Side-chain changes in a nanobody designed against a tail assembly chaperone

An aspartate on a helix, next to a tyrosine and a patch of small and aliphatic side chains, marks the chosen site on a tail assembly chaperone from Faecalibaculum rodentium. All structures and effects described here come from computed predictions, and none is measured.

Target sequence: MELIINEHPYNFRFGVGFLKDIQGRYKETSGNLTVQIPAGFKYQLAGMLDGDITALADILLTANKTETKRITPTELYGYLDDENTDIDVLVAEVVDFLSRANACKSLTKQVLEGIEKAKEEAKRYEEMKANKN

Starting nanobody: QVQLVESGGGLVQAGDSLRLSCAASGRTGSIRLMGWFRQAPGKERERVASIWMITGYKDYADSVKGRFTISRDNAKRTLYLQMNTLKPEDTAVYYCAAVDEDHNLYWGQGTQVTVSS

Predicted structure:
Amino acid sequence: MELIINEHPYNFRFGVGFLKDIQGRYKETSGNLTVQIPAGFKYQLAGMLDGDITALADILLTANKTETKRITPTELYGYLDDENTDIDVLVAEVVDFLSRANACKSLTKQVLEGIEKAKEEAKRYEEMKANKN
Amino acid sequence: QVQLVESGGGLVQAGDSLRLSCAASGRTGSIRLMGWFRQAPGKERERVASIWMITGYKDYADSVKGRFTISRDNAKRTLYLQMNTLKPEDTAVYYCAAVDEDHNLYWGQGTQVTVSS
């Protein structure tokens, strides 16, 4: 995947290196206990699709990490903050590449199918509420 | 700024069902992700199930798939965990957790679930 950011082309690869790098990310809790929260690929993808722009940024930075020309977090955040950047189109493009990448397509399919199932459940719940009265 | 209170734990026999509840209060509108975690004695706290607030996407630990169901009632600000076909290895303290839009993590006090053979 290629993006032109500040007139420079940057590449983003959703390969095995990307999957390994993103799988090792965890959120920790406060206090005296250390908790390993799974914050790997499915967590970041689900977050991006739930509207978390920082998850989109992490996915892109991680996918650029294996490329020759590195983008800085500052440059990427500026691009994502730019009012001319269509975030919905960008998310759709990322999902398209993830869905076709050998490393990611199975996990991506699981998340997308889970979201479609959740939409169906929400629709049935609203129909049940409407029928109560 | 978010408070979580679990309830519904107890002592049950293998094969029984149990339903956990988590009441959320405070700035609950900022919550983007909720979940259930569990911690058995001498083990690390592990994720059991999670649900994303906008998409409704649910994810489960492999050890509970097909037996546990996470759900929520937004009107009551309550998260549920329906636990069916309980096994002795499900014995743990179960914690409700929430993540807000700023990625702050909140925990409940925990509720004990004990499954005897």
């Amino acid at each position: 995947m290629e993006l032109i950011i500040n007139e420079h082309p940057y590449n983003f690869r959703f390969g095995v290196g990307f999957l390994k790098d993103i799988q090792g990310r965890y959120k920790e809790t406060s206090g005296n206990l250390t908790v390993q929260i799974p914050a790997g690929f499915k967590y970041q993808l689900a977050g991006m699709l739930d509207g978390d722009i920082t998850a989109l940024a992490d996915i892109l930075l991680t996918a650029n990490k294996t490329e020759t020309k590195r983008i800085t977090p500052t440059e990427l955040y500026g691009y994502l903050d730019d009012e001319n950047t269509d975030i919905d189109v960008l998310v759709a493009e990322v999902v398209d590449f993830l869905s076709r990448a050998n490393a990611c397509k199975s996990l991506t399919k699981q998340v997308l199918e889970g979201i479609e199932k959740a939409k169906e459940e929400a629709k049935r719940y609203e129909e049940m509420k409407a029928n109560k009265n | 700024q978010v408070q979580l209170v679990e309830s519904g734990g107890g002592l049950v026999q293998a094969g029984d069902s149990l339903r956990l509840s988590c009441a959320a209060s405070g700035r609950t509108g900022s919550i983007r992700l909720m979940g259930w975690f569990r911690q058995a004695p001498g083990k690390e706290r592990e994720r059991v199930a999670s649900i994303w607030m906008i998409t409704g996407y649910k994810d489960y630990a492999d050890s509970v798939k097909g037996r546990f169901t996470i759900s929520r009632d937004n009107a009551k600000r309550t998260l549920y965990l329906q636990m069916n076909t309980l096994k002795p290895e499900d014995t743990a303290v179960y914690y409700c957790a929430a993540v807000d839009e700023d990625h702050n993590l909140y925990w409940g006090q925990g509720t004990q679930v004990t499954v005897s053979s």

Numbering runs sequentially along each chain and follows no antibody scheme. The aspartate is target D50, and the starting binder meets it with CDR2, where I54 and T55 form hydrogen bonds. Binder W52 lies against target Y43, A46, G47 and D50, and binder Y57 against target A46, V111, G114 and I115. Each candidate is made from, and compared with, the template, meaning the best design so far. Changes always refer to the binder.

Candidate 1, L33→T + T55→I + H103→Y, merits a look because it is predicted to impair binding severely. In CDR1, T33 loses the leucine's contact with target Y43, while Y103 in CDR3 keeps the histidine's hydrogen bonds to target D52 and T54. I55 adds packing on target A46 but lacks the hydroxyl that bonded to D50, which may leave that carboxylate short of a partner.

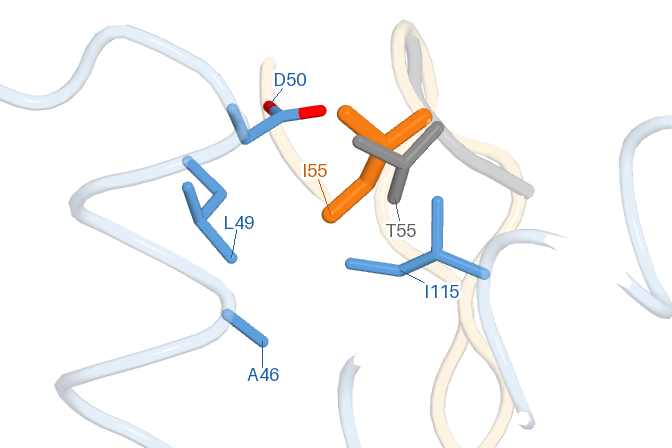
T55→I beside target A46, L49, D50 and I115, with the old side chain gray, the new one orange and the target's residues blue. Here and below, any dashes link polar atoms that lie close in one sampled model; a bond that most other predictions lack is treated as absent in the text.

For candidate 2, L33→N + Y57→R + D59→L + L105→G, the model estimates greatly diminished binding. No reliable pose emerges, so only the old contacts offer clues. Arginine brings charge to the nonpolar patch under Y57, leucine cannot keep D59's salt bridge to target K42, and glycine has no side chain to rest on target T29.

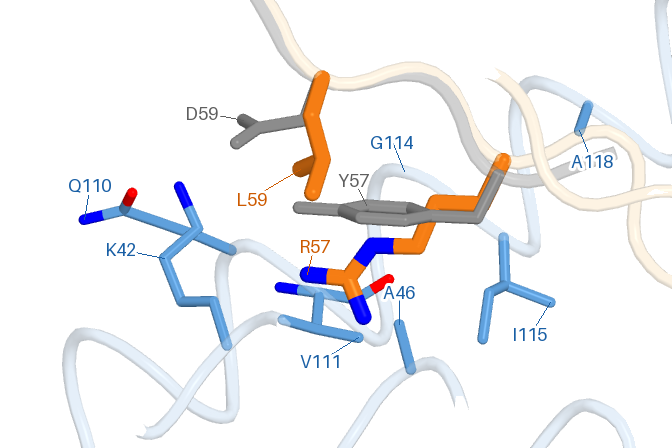
Y57→R + D59→L, laid onto the template's pose, near target K42, A46, V111 and I115.

Once Y57→V + D59→E + L105→H is made, candidate 3 is expected to grip far more loosely than the template. Its placement is also uncertain. Glutamate preserves the charge at 59, so suspicion falls more on the other changes; valine is probably too short to span target A46 to I115.

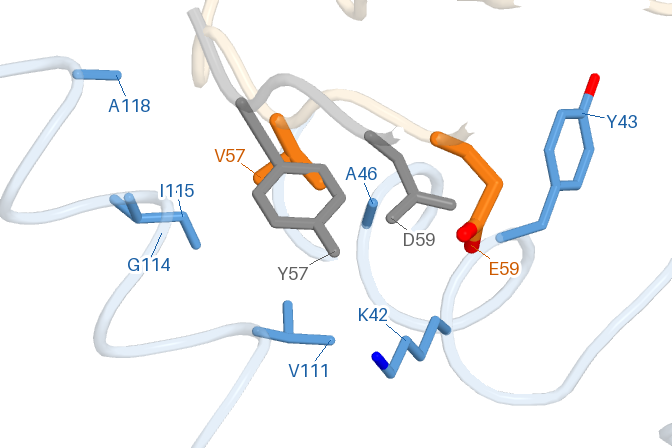
Y57→V + D59→E near target K42, A46, V111 and I115.

In silico, candidate 4, W52→N + M53→H + T55→Y, should lower affinity sharply. The model cannot dock it with confidence. M53 hardly reaches the target, so likelier causes are the loss of the ring against target Y43 and G47, and a bulky tyrosine where threonine fits against D50.

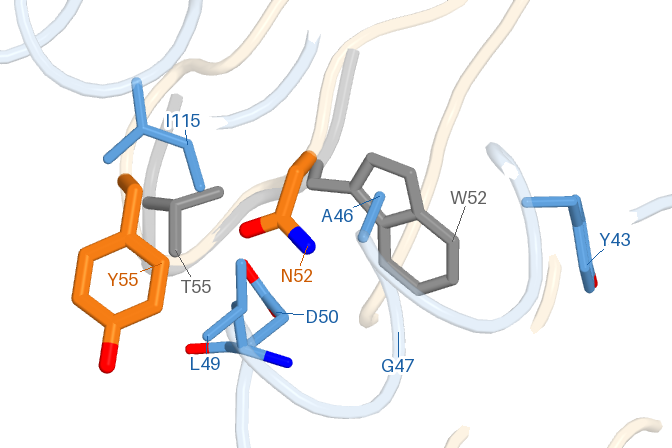
W52→N + T55→Y, laid onto the template's pose, near target Y43, G47 and D50.

Candidate 5, R32→W + I54→R + H103→L, deserves attention for a steep predicted loss of binding. It has no dependable pose. Leucine cannot reproduce H103's hydrogen bonds to target D52 and T54, and the other two changes put large side chains near target D50, but their effects cannot be separated.

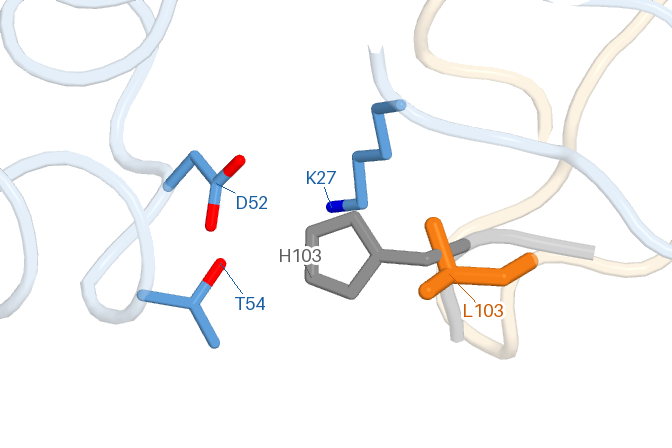
H103→L near target K27, D52 and T54.

With candidate 6, W52→F + N104→Y + L105→I, the model estimates a boost in binding. The smaller ring of F52 touches the same target residues as tryptophan. Y104 lies on target S30 and G31, where asparagine had no steady contact, and the backbones of binder H103 and I105 now pair with target S30. Binder S50 also gains a hydrogen bond to target Y43, and D59 rests against that ring. These gains seem to outweigh the loss of H103's bond to target D52 and of some framework packing on target V35 and I37. This becomes the template.

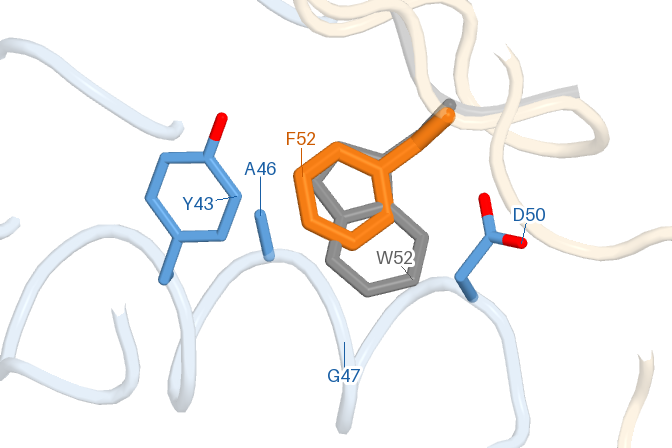
W52→F against target Y43, A46, G47 and D50.

After F52→Y + Y57→G + Y104→K, candidate 7 is predicted to hold the target much less tightly. No convincing complex forms. Glycine strips the cover from target V111 and I115, and lysine removes the ring from target S30 and G31, so the added hydroxyl at 52 need not be responsible.

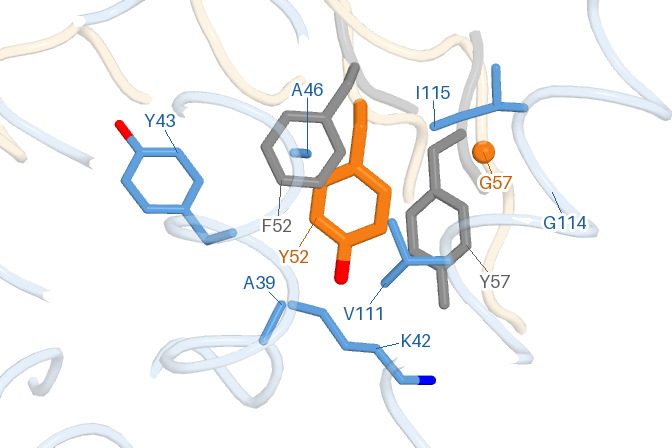
F52→Y + Y57→G near target Y43, A46, V111 and I115.

By computation, candidate 8, F52→S + T55→S + G56→L, should reduce affinity greatly. Its pose is unresolved. Serine can still donate a hydrogen bond at 55, but both serines give up nonpolar surface, and leucine may strain a loop position that suits glycine.

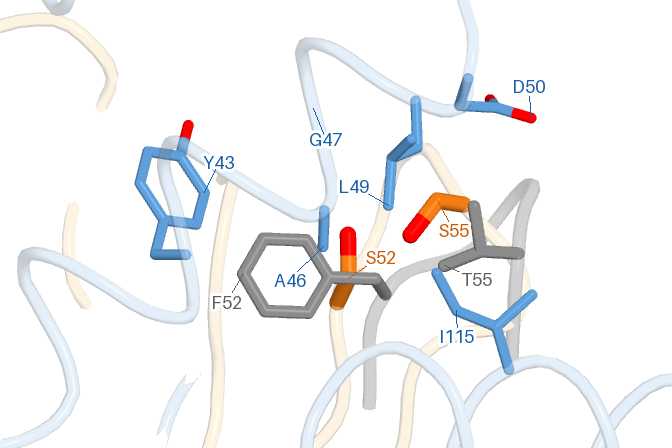
F52→S + T55→S near target Y43, L49, D50 and I115.

Candidate 9, F52→Y + Y57→P + D59→S + H103→I, is of interest because it is modelled to weaken binding drastically. Again the binder finds no settled position. Proline removes the broad face of Y57 and constrains the backbone, while serine offers target Y43 less than D59 does. Since position 57 changes here too, tyrosine at 52 still cannot be judged.

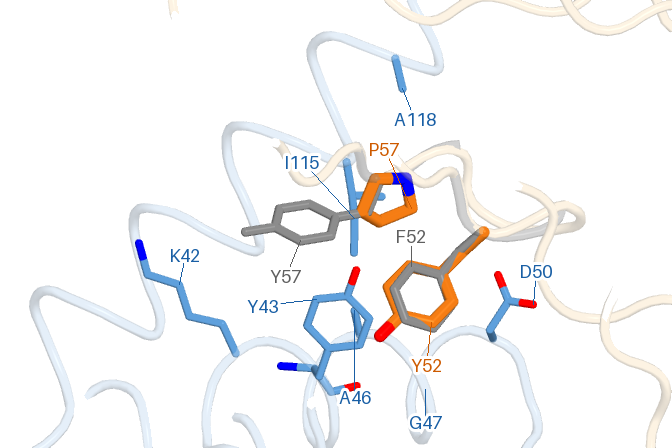
F52→Y + Y57→P, laid onto the template's pose, near target Y43, A46, D50 and I115.

For candidate 10, I54→N + D102→N + H103→T, the model estimates stronger binding. N54 keeps its backbone bond to target D50 and adds one to that residue's backbone, which isoleucine's side chain cannot make. T103 retains the contacts with target K27 and S30 and also reaches T29, while position 102 still only grazes S30. Either new contact could contribute, and all three changes enter the template.

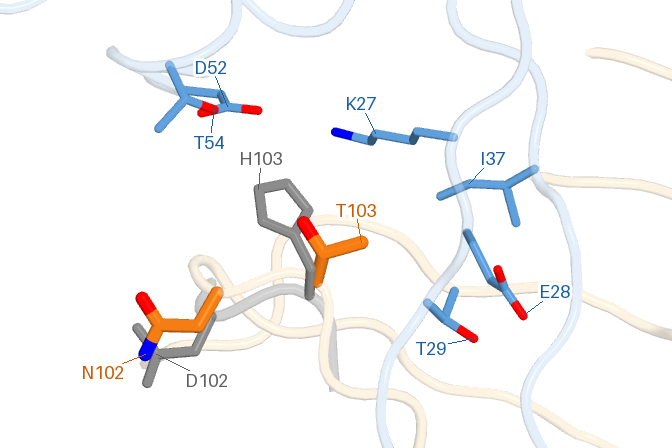
D102→N + H103→T near target K27, E28 and T29.

Once R32→N + L33→T + M53→N + K58→P is made, candidate 11 is expected to grip more tightly than the template. N53 forms a backbone hydrogen bond to target D50, which methionine only brushed, and N32 stays peripheral. T33 largely withdraws from target Y43, and P58 gives up a salt bridge to target E121, so neither contact appears essential. Proline may instead steady CDR2. L33→T also occurs in candidate 1, which suggests that the loss there lies mainly elsewhere. This candidate is the new template.

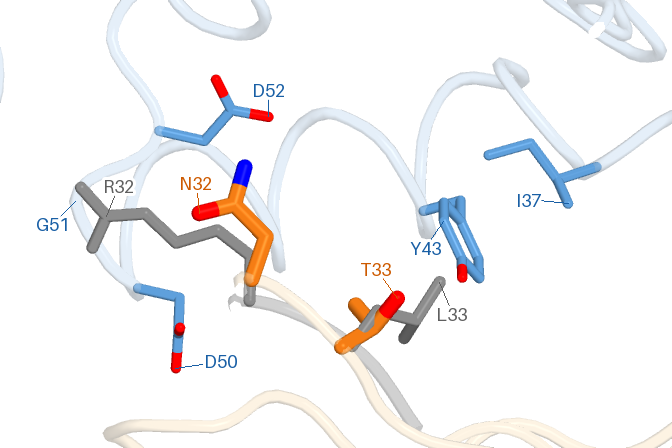
R32→N + L33→T near target Y43, D50 and D52.

In silico, candidate 12, F52→W + N54→R + I105→L, should lower affinity. W52 and L105 keep their predecessors' contacts, and R54 even adds a salt bridge to target D50. Binder D59 does leave target Y43, perhaps displaced by the larger ring at 52, but the contacts otherwise explain little.

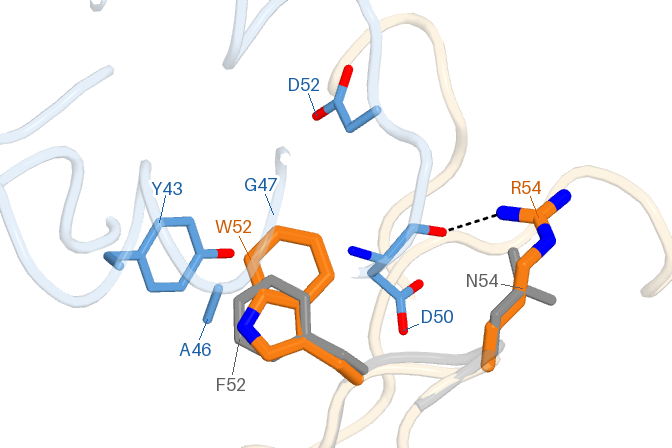
F52→W + N54→R near target Y43, G47, D50 and D52.

Candidate 13, F52→W + N53→D + I105→L, is worth examining because it is predicted to impair binding heavily. It shares two changes with candidate 12, and D59 again leaves target Y43. Here D53 also loses the backbone bond to target D50. Repulsion between the two carboxylates could account for the steeper fall, although the absence of R54 may also matter.

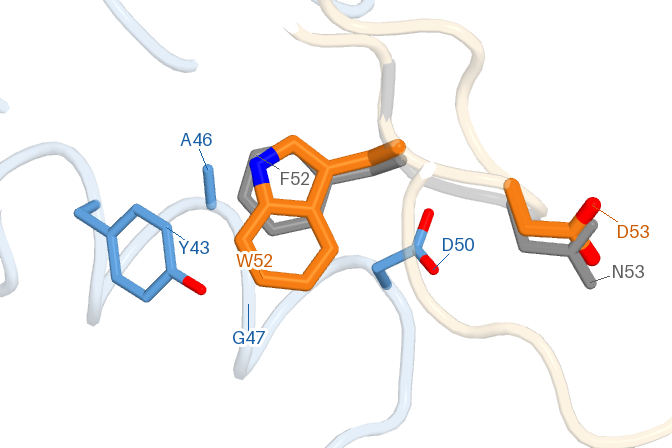
F52→W + N53→D near target Y43, G47 and D50.

With candidate 14, S50→Y + N53→R + D59→F + Y104→K, the model estimates diminished binding. The new rings broaden the packing, Y50 onto target P38 and F59 onto target K42 and A46. However, the hydrogen bonds from binder 50 to target Y43 and from binder 53 to target D50 disappear, and K104 touches only target G31. The extra bulk apparently does not repay these losses.

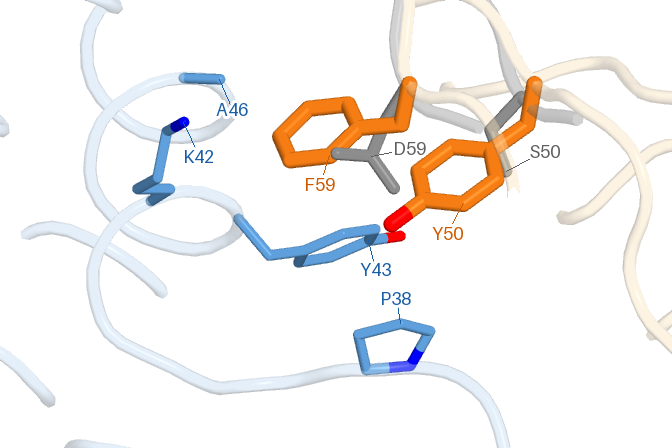
S50→Y + D59→F near target P38, K42, Y43 and A46.

After S50→F + G56→N + I105→Y, candidate 15 is expected to grip far more loosely than the template. F50 and Y105 both reach target I37, and N56 barely meets the target. F50 cannot hydrogen-bond to target Y43, while binder T103 loses its packing on target K27 and T29 and its backbone pairing with S30 is altered. The larger rings may be pushing CDR3 out of place.

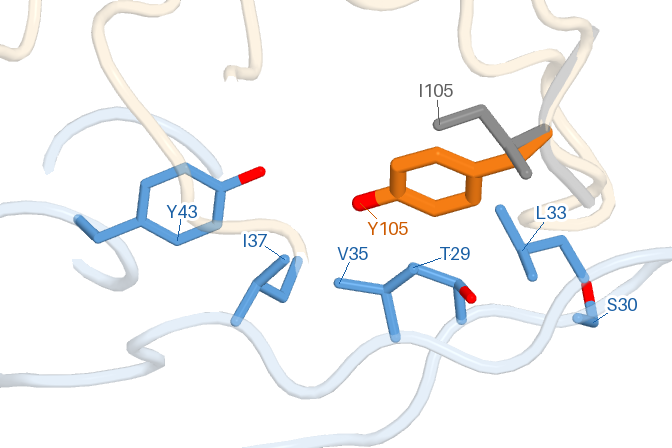
I105→Y near target T29, S30 and I37.

By computation, candidate 16, F52→S + Y57→I + P58→H + T103→L, should cut affinity sharply. No trustworthy pose is found. Both CDR2 rings are gone, and serine and isoleucine probably cannot cover the same stretch of the target's helices, though the other two changes may contribute.

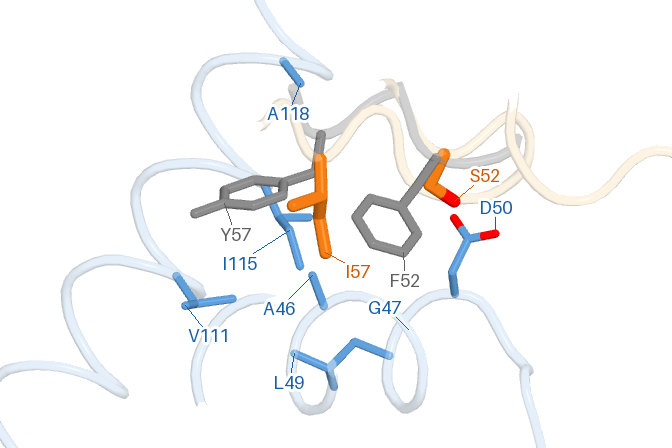
F52→S + Y57→I, laid onto the template's pose, near target A46, G47, D50 and I115.

The best design overall is candidate 11, which also carries the changes of candidates 6 and 10. It is predicted to bind far better than the starting nanobody, and its interface is modelled with confidence.

Final nanobody: QVQLVESGGGLVQAGDSLRLSCAASGRTGSINTMGWFRQAPGKERERVASIFNNTGYPDYADSVKGRFTISRDNAKRTLYLQMNTLKPEDTAVYYCAAVDENTYIYWGQGTQVTVSS

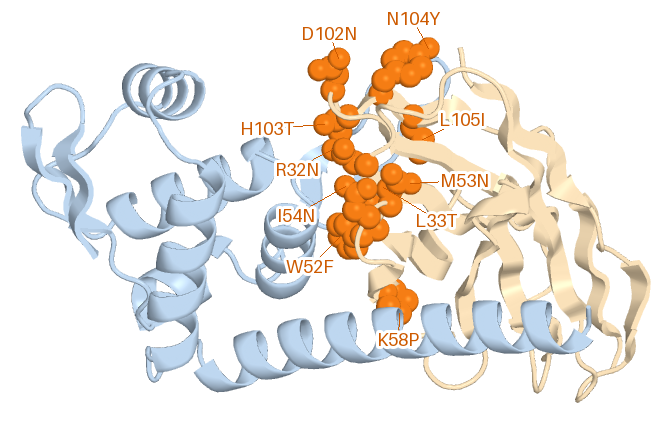
The whole final complex, with the target pale blue, the binder pale orange and side chains that differ from the start as orange spheres.

The predictions favor a binder that surrounds target D50 with hydrogen bonds from small, neutral polar residues, here N53, N54 and T55, and lays an aromatic ring on either side of target A46. F52 covers target Y43 and G47, and Y57 covers target V111, G114 and I115. A small hydroxyl at binder 50 suits target Y43. In CDR3, T103 and I105 pair their backbones with target S30, while Y104 lies over S30 and G31. The framework adds support, with W107 on target L33 and V35, and D73 on target Y125 and K129.

The predictions disfavor replacing Y57 or removing the ring at 52, since every such candidate loses its pose. They also argue against replacing T55, placing an acid at 53 or putting a large ring at 50. Because changes always come in groups, each of these preferences is an inference. Across the series, added packing or an added salt bridge is no guarantee of better predicted binding.